The target is a plasmid stabilization system protein.

Target sequence: MVTVAYHPHFEKTIRKISDARVREHVKQQIIKVIENPSTGKPMRYCRKQTREVYIPPFRLSYWYDKRQDTIVFLALYHKDEQ

Starting nanobody, numbered sequentially along the chain: QVQLQESGGGSVQAGGSLRLSCVASGSTFSALTMDWYRQAPGKQRELVAGISSTGSTKYGDFVKGRFTISRDNAKNTVYLQMDSLKPEDTAVYYCAALLVPFRSEDDYYWGHGTQVTVSS

A model of the two together, with the target as the first chain:
């Protein structure tokens, strides 16, 4: 049974999404990550076991510690904003 | 998708008890807030009870200690024990699930409902 937590920044971003289709896509990706935490690509520039999945046009980043079986959802961001 | 299936509804006389169950699909159950709502004909849907992913509970004011919500994460199941039932408890009872970062009722996954009828 995986332990799931959400960074406050991620929660704030989710609350600002008004488009129902985008909200549903984000929900489906959160579910997919919870069911298979290794699905996201590891991030080379991160030290904390960070992974990322693509939800066009957004990126969803999360931390996964396999040893603790723990996920922390970190951010949802638009690639062009970086 | 989260899919929810309620069971345990039926008809009882006032003062009786029922136990509702709701089974959630998939391995995400431990990350869900699970709620029971009810709706009687001509009335707005109202919260009966909720239980967070960490086990914290809440109850609608009308419950007054008569109902108990619980969850069993190993069985992907949430329960509603309903005791001291009254005719005004007659309604369709809905299981609802919310993935924590979403906070709107529009973000809930809903079951199909189970009828509870309490005769005087």

All structures and outcomes below were computed, and none was confirmed by experiment.

The S27Y+D107Y mutant came out behind the starting design, the first incumbent, in the prediction. The binder's Ser27 had only grazed target Ile34 and Glu35, whereas Asp107 in CDR3 had formed salt bridges with target Arg23 and Lys27. The mutant could not be placed reliably. Losing those charge pairs was a plausible cause, though the two mutations were not separated.

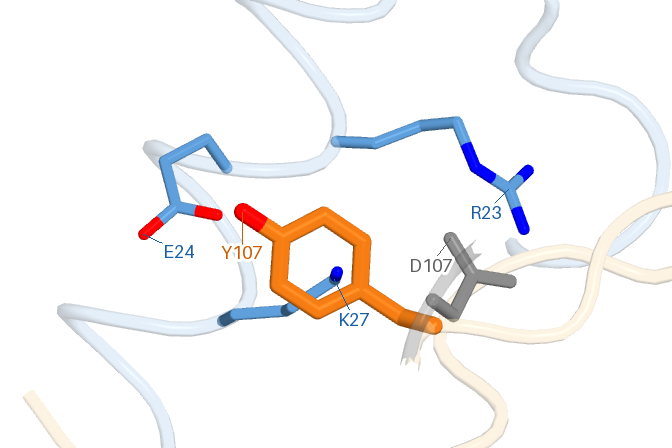
D107Y laid onto the earlier pose near target Arg23, Glu24 and Lys27, with the old side chain gray, the new one orange and target residues blue. Each close-up shows one of several predicted models, with close polar atoms joined by dashes; the description keeps to bonds found in a majority of the models.

V100F left predicted binding about unchanged. Valine at this CDR3 position had rested against target Tyr6. Phenylalanine kept that contact, added a backbone hydrogen bond to Tyr6 and reached target Glu11, but the extra contacts brought no advantage, and valine stayed.

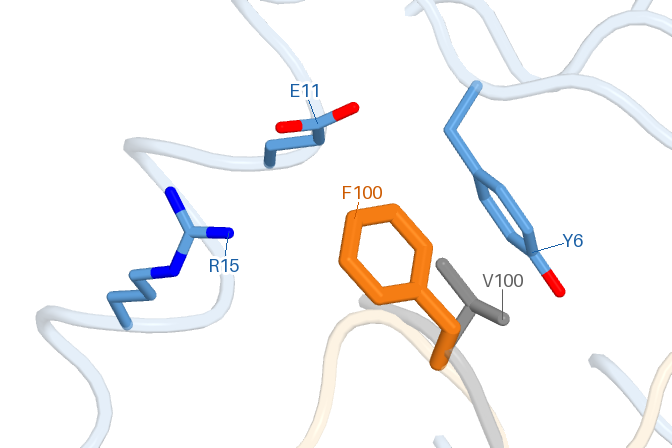
V100F with target Tyr6, Glu11 and Arg15.

With S30K+L99R, predicted binding was weaker. Ser30 in CDR1 had touched target Met1 and hydrogen-bonded to the backbone of Val2, while Leu99 in CDR3 had lain against target Ile30. No dependable pose emerged. A positive charge at 99 would probably sit poorly between that isoleucine and the target's Lys27, although Lys30 may have contributed.

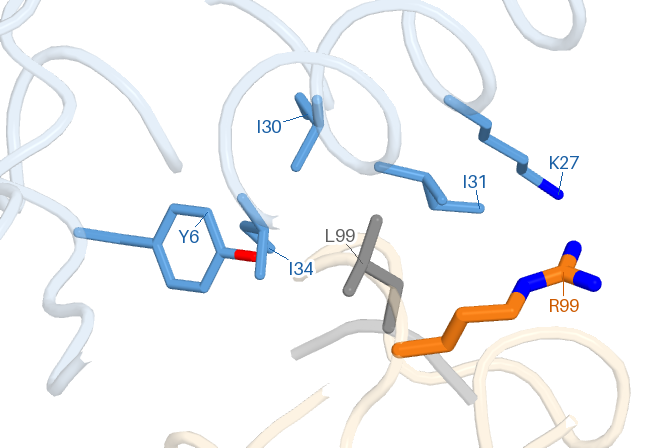
L99R with target Tyr6, Lys27, Ile30, Ile31 and Ile34.

L99K alone also fell behind in the prediction, again without a settled pose. Replacing the leucine that touched target Ile30 with a lysine was thus enough to do harm, suggesting that this spot needed a nonpolar side chain. The starting design remained the incumbent.

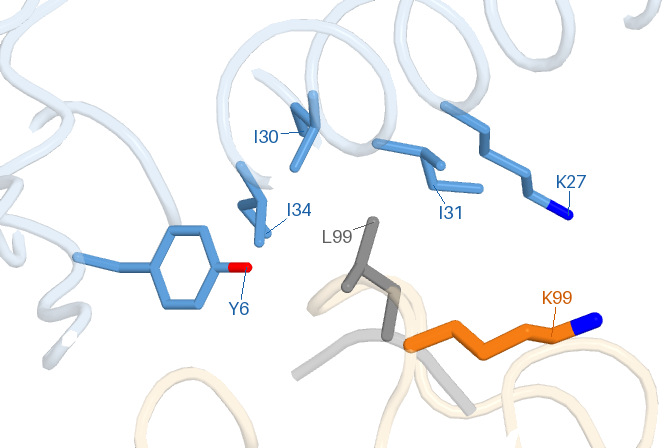
L99K beside target Lys27, Ile30, Ile31 and Ile34.

S53N+V100P came out ahead in the prediction and became the incumbent. Ser53 in CDR2 had made no lasting contact, and asparagine there just brushed target Val4. Pro100 lay against target Tyr6, as valine had. These small differences did not explain the gain. Proline next to the binder's Pro101 may have stiffened CDR3 in a useful shape, but neither mutation could be credited alone.

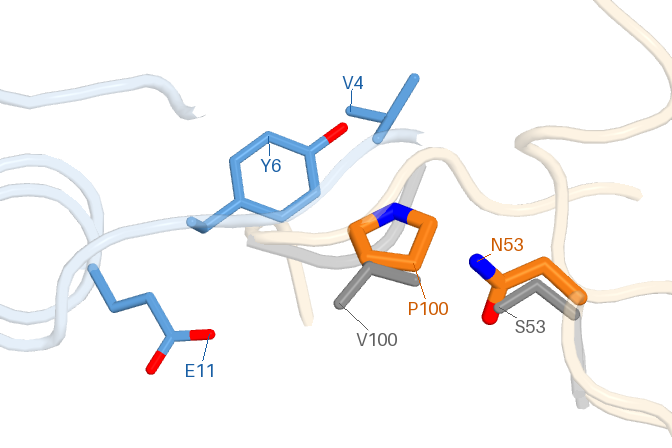
S53N+V100P with target Val4, Tyr6 and Glu11.

S104A+Y109E drew level with the incumbent in the prediction and was not kept. In CDR3, Ala104 skimmed target Arg23 just as serine had, while Glu109 gave up tyrosine's contact with target Lys27 without forming a salt bridge. Elsewhere, the binder's Ser27 and Asn53 gained hydrogen bonds to target Glu35 and the Val4 backbone, respectively, and Ala31 reached target Ile34, perhaps offsetting the loss.

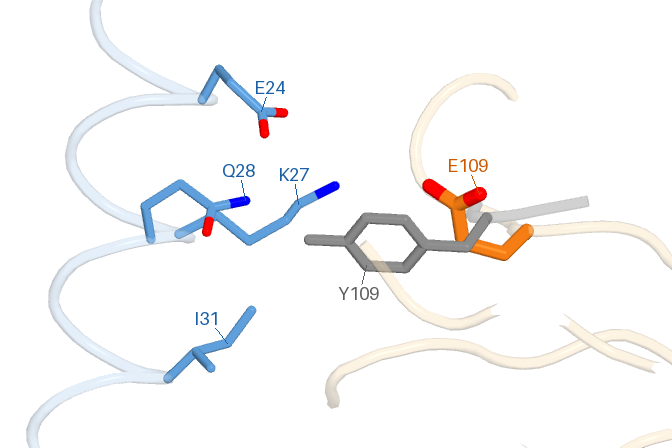
Y109E with target Glu24, Lys27, Gln28 and Ile31.

A31M+S104K made no clear difference to predicted binding. Met31 in CDR1 touched target Val4, as alanine had, and Lys104 leaned on target Arg23 despite their like charges. The binder's Asp106 gained a salt bridge to that arginine, but Thr28 lost target Glu35 and framework Asn73 lost target Met1. The contacts seemed to shift with no net benefit, and the incumbent stood.

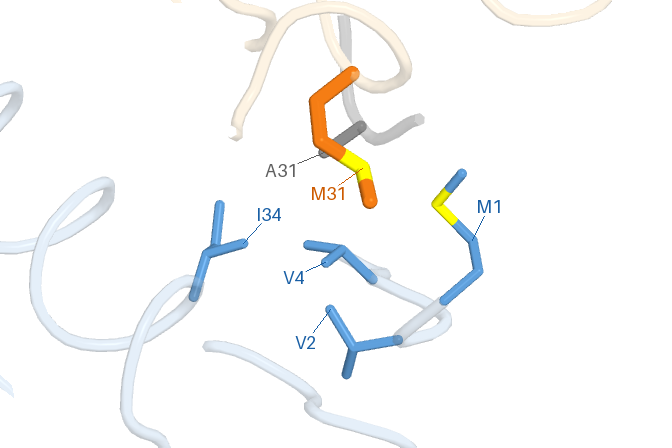
A31M with target Met1, Val2, Val4 and Ile34.

Predicted binding weakened with F102W. Phe102 in CDR3 had nestled among target Ile14, Arg23, Val26, Lys27 and Ile30, a site formed by aliphatic residues and the carbon stems of basic ones. Tryptophan kept the other contacts but lost Ile30, and the binder's Tyr109 came away from Lys27. The larger ring probably could not seat as well, and a new backbone hydrogen bond from binder Pro101 to target Arg15 did not compensate.

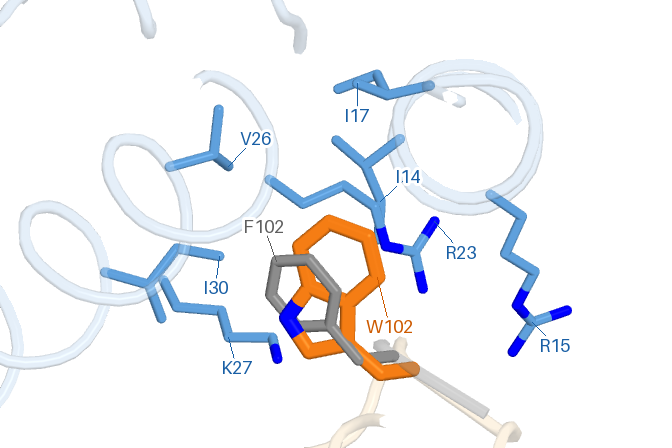
F102W among target Ile14, Arg15, Arg23, Val26, Lys27 and Ile30.

For S30N+Y109E, the prediction was essentially a tie, so the incumbent stayed. Asn30 retained serine's contact with target Met1 and made a hydrogen bond to the Val2 backbone, which the incumbent lacked. Glu109 again found no steady partner in place of tyrosine's contact with target Lys27, and the binder's Thr28 lost target Ile31.

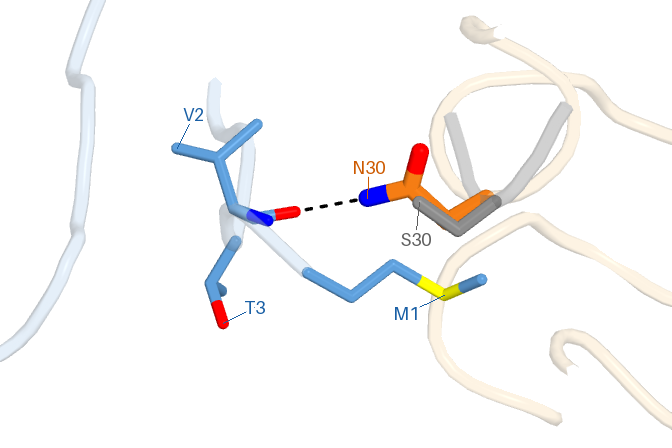
S30N with target Met1, Val2 and Thr3.

Y109N by itself neither strengthened nor weakened predicted binding appreciably, and it was set aside. Asparagine dropped the contact with target Lys27, while the binder's Gln1 and Ser27 picked up hydrogen bonds to target Glu24 and Glu35, respectively. Together with the glutamate mutants, this suggested that the ring at 109 was dispensable.

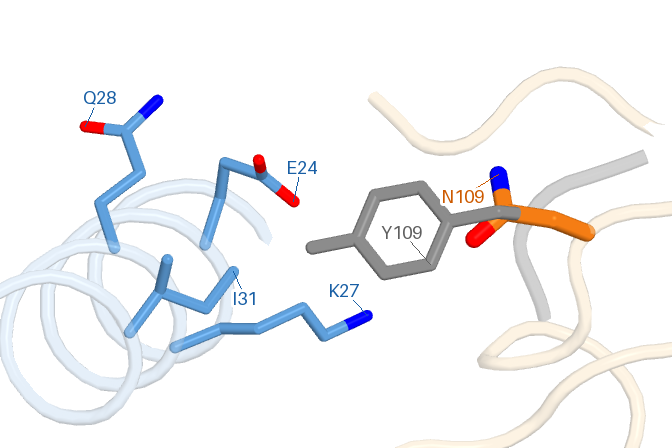
Y109N with target Glu24, Lys27, Gln28 and Ile31.

S30V+L99N came out far behind in the prediction. The binder's Ser30 had touched target Met1 and its Leu99 target Ile30, but the mutant yielded no trustworthy pose in which to compare them. A small polar amide seemed a poor partner for isoleucine, in keeping with the earlier polar replacements at 99, though Val30 could have shared the blame.

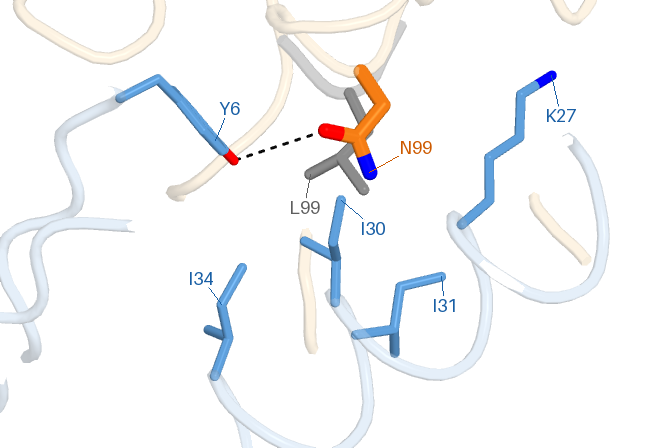
L99N with target Tyr6, Lys27, Ile30, Ile31 and Ile34.

L99F made predicted binding much stronger and became the incumbent. Where leucine had touched only target Ile30, phenylalanine spanned Lys27, Ile30 and Ile31, apparently covering more of the helix's nonpolar face. Hydrogen bonds also appeared farther away, from binder Ser30 and Asn53 to the backbones of target Val2 and Val4, respectively, and from the backbone of binder Ala31 to target Tyr6. A better fit at 99 may have settled the neighboring loops too.

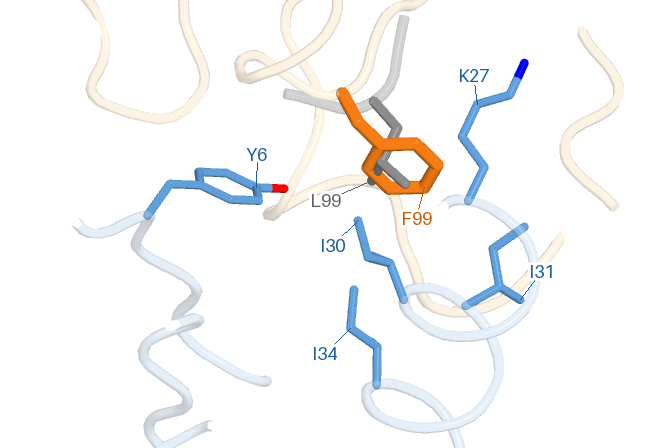
L99F against target Lys27, Ile30 and Ile31, with Tyr6 and Ile34 also drawn.

With F99W, predicted binding was much weaker. Tryptophan kept phenylalanine's contacts and extended to target Ile34. However, the binder lost the Pro101 backbone hydrogen bond to target Arg15, as well as the Ser104 hydrogen bond and Asp106 salt bridge to target Arg23. The bulkier ring probably displaced the rest of CDR3, so touching more of the target at one position proved a poor trade.

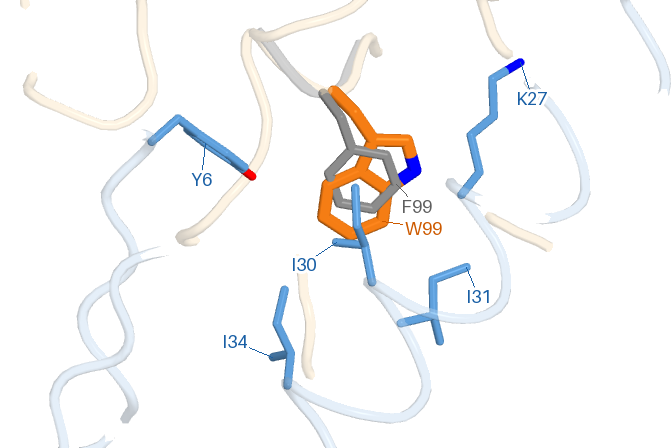
F99W with target Tyr6, Lys27, Ile30, Ile31 and Ile34.

S30T+S104N moved ahead in the prediction and took over as the incumbent. Thr30 preserved serine's contact with target Met1 and its hydrogen bond to the Val2 backbone. Asn104 rested against target Arg23, where serine had made a hydrogen bond, and the binder's Pro100 and Pro101 lost backbone hydrogen bonds to target Arg15. The contacts did not account for the improvement, which belonged to the pair.

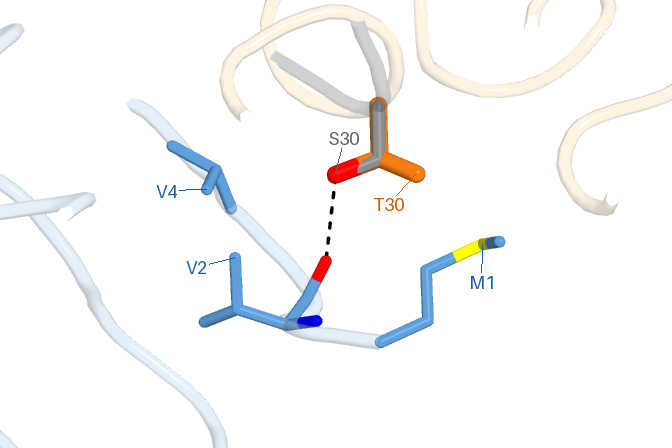
S30T with target Met1, Val2 and Val4.

F102G+N104L finished far behind in the prediction. Glycine gave up all of phenylalanine's contacts, from target Ile14 to Ile30, and Leu104 did not hold asparagine's place on target Arg23. The binder's Pro101 also lost target Phe10 and Ile14, and Asn73 lost target Met1. Removing the ring likely cost the loop an anchor, although the leucine's share was unknown.

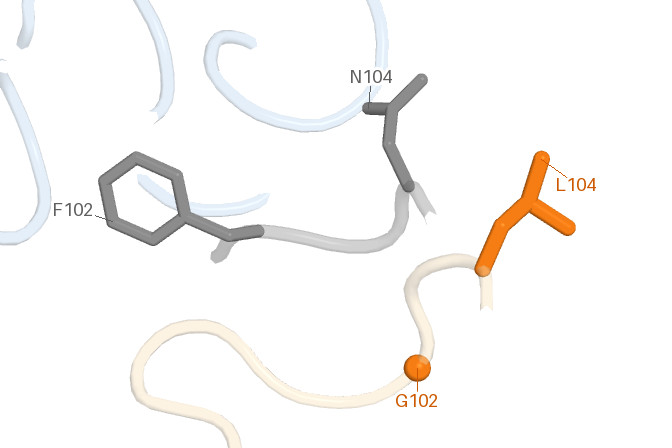
F102G+N104L, with the old binder laid onto the new pose and no target residue near enough to draw.

N53D+F102H likewise gave much weaker predicted binding, and no reliable pose. The binder's Asn53 had hydrogen-bonded to the backbone of target Val4, and aspartate lacks its side-chain donor. Histidine offered a smaller, more polar ring to the site that Phe102 had filled around target Ile14, Val26 and Ile30. Either mutation, or both, could have been responsible.

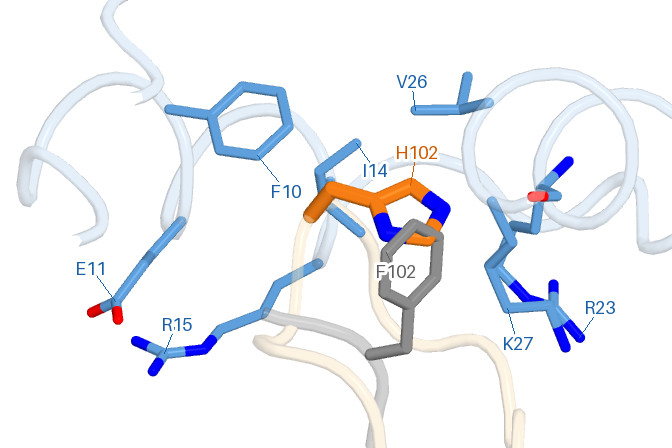
F102H laid onto the earlier pose, near target Ile14, Arg23, Val26 and Lys27.

R103Q had little effect on predicted binding and was not adopted. Arg103 in CDR3 had lain against target Arg15, bringing two positive charges close together. Glutamine kept the contact without the charge, and the binder's Asn104 gained a hydrogen bond to target Arg23. Any repulsion had apparently cost little, perhaps because water screened it.

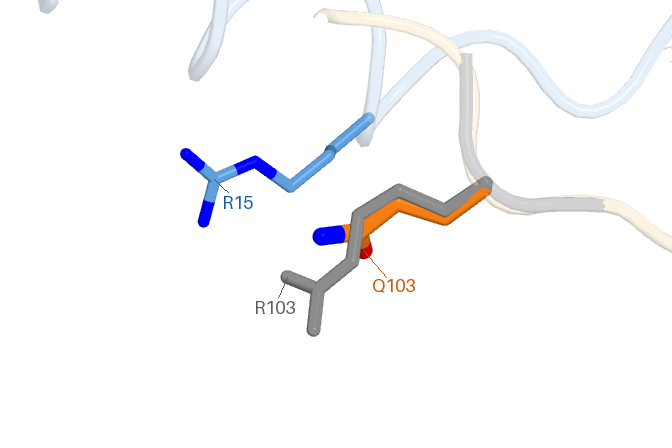
R103Q next to target Arg15.

P100Y trailed the incumbent in the prediction. Tyrosine kept proline's contact with target Tyr6 and added Glu11, so lost contacts were not the explanation. Phenylalanine had earlier reached the same residues without improving on valine. Proline's restraint on the CDR3 backbone may have been worth more than an aromatic ring's reach.

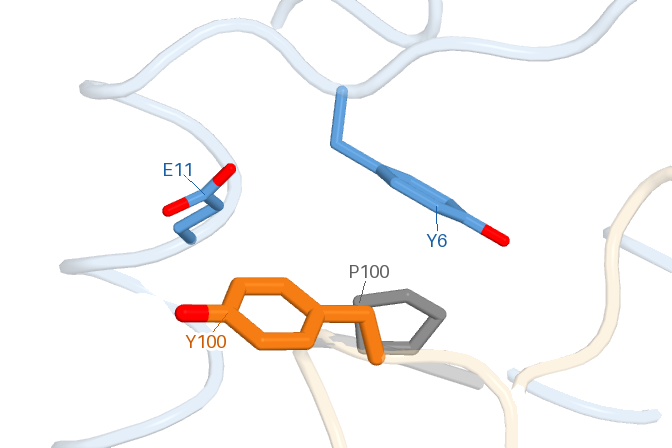
P100Y with target Tyr6 and Glu11.

F99L+N104S, which restored two starting residues, left predicted binding much weaker. Leu99 touched target Lys27 and Ile30 but lost Ile31, and Ser104 only skimmed target Arg23. In CDR1, Thr30 lost its hydrogen bond to the target's Val2 backbone, and Ala31 lost target Val4 and Tyr6. This largely mirrored the L99F result and pointed to the phenylalanine, though Ser104 may have contributed.

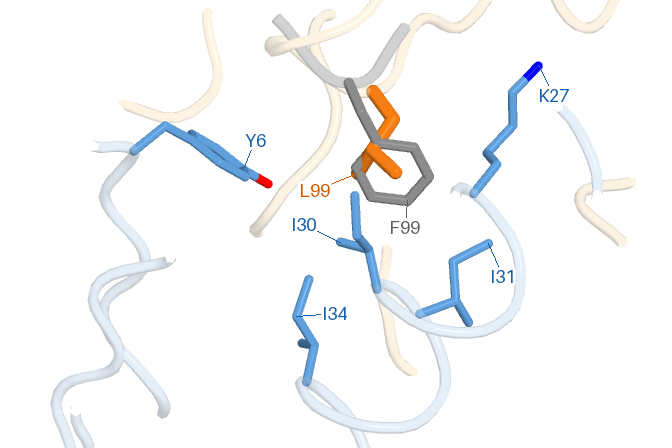
F99L with target Tyr6, Lys27, Ile30, Ile31 and Ile34.

The best design overall carried S30T+S53N+L99F+V100P+S104N. It came out far ahead of the starting nanobody in the prediction, with a confidently modelled interface.

Final sequence: QVQLQESGGGSVQAGGSLRLSCVASGSTFTALTMDWYRQAPGKQRELVAGISNTGSTKYGDFVKGRFTISRDNAKNTVYLQMDSLKPEDTAVYYCAALFPPFRNEDDYYWGHGTQVTVSS

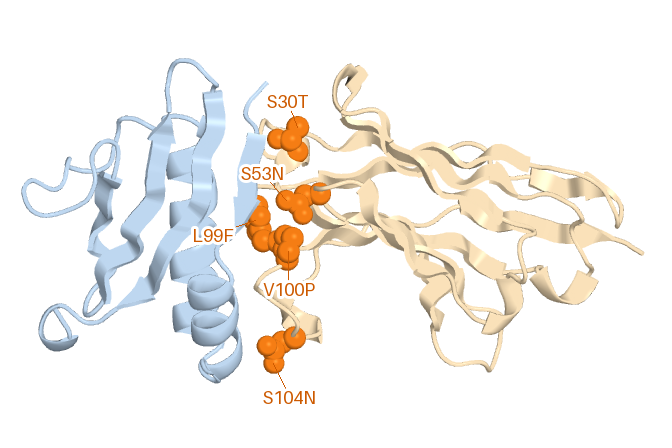
The final complex, with the target pale blue, the binder pale orange and the side chains that differ from the start as orange spheres.

The predictions favored a binder that covered the target's nonpolar helical surface with two CDR3 phenylalanines, Phe99 on target Lys27, Ile30 and Ile31, and Phe102 among target Ile14, Arg23, Val26, Lys27 and Ile30. Between them, binder Pro100 and Pro101 lay on target Tyr6, with Pro101 also reaching Phe10, Glu11 and Ile14. Binder Asp106 and Asp107 supplied negative charge for target Arg23, and Asp107 for Lys27 too, although neither was tested alone.

At the target's N-terminal end, the favored design used the small polar side chains of Thr30 and Asn53 to hydrogen-bond to the Val2 and Val4 backbone, with binder Ala31 on target Val4 and Tyr6, and binder Thr28 on target Ile31 and Ile34. Thr30, Asn53 and Asn104 each arrived in a pair, so their separate worth remained uncertain. Binder positions 103 and 109 tolerated the polar replacements tried.

The predictions disfavored tryptophan at either 99 or 102, and tyrosine in place of Pro100. Every mutant with a charged or polar residue at 99, or with glycine or histidine at 102, also fell behind. Above all, they favored nonpolar rings sized to fit their sites while leaving the surrounding polar contacts in place.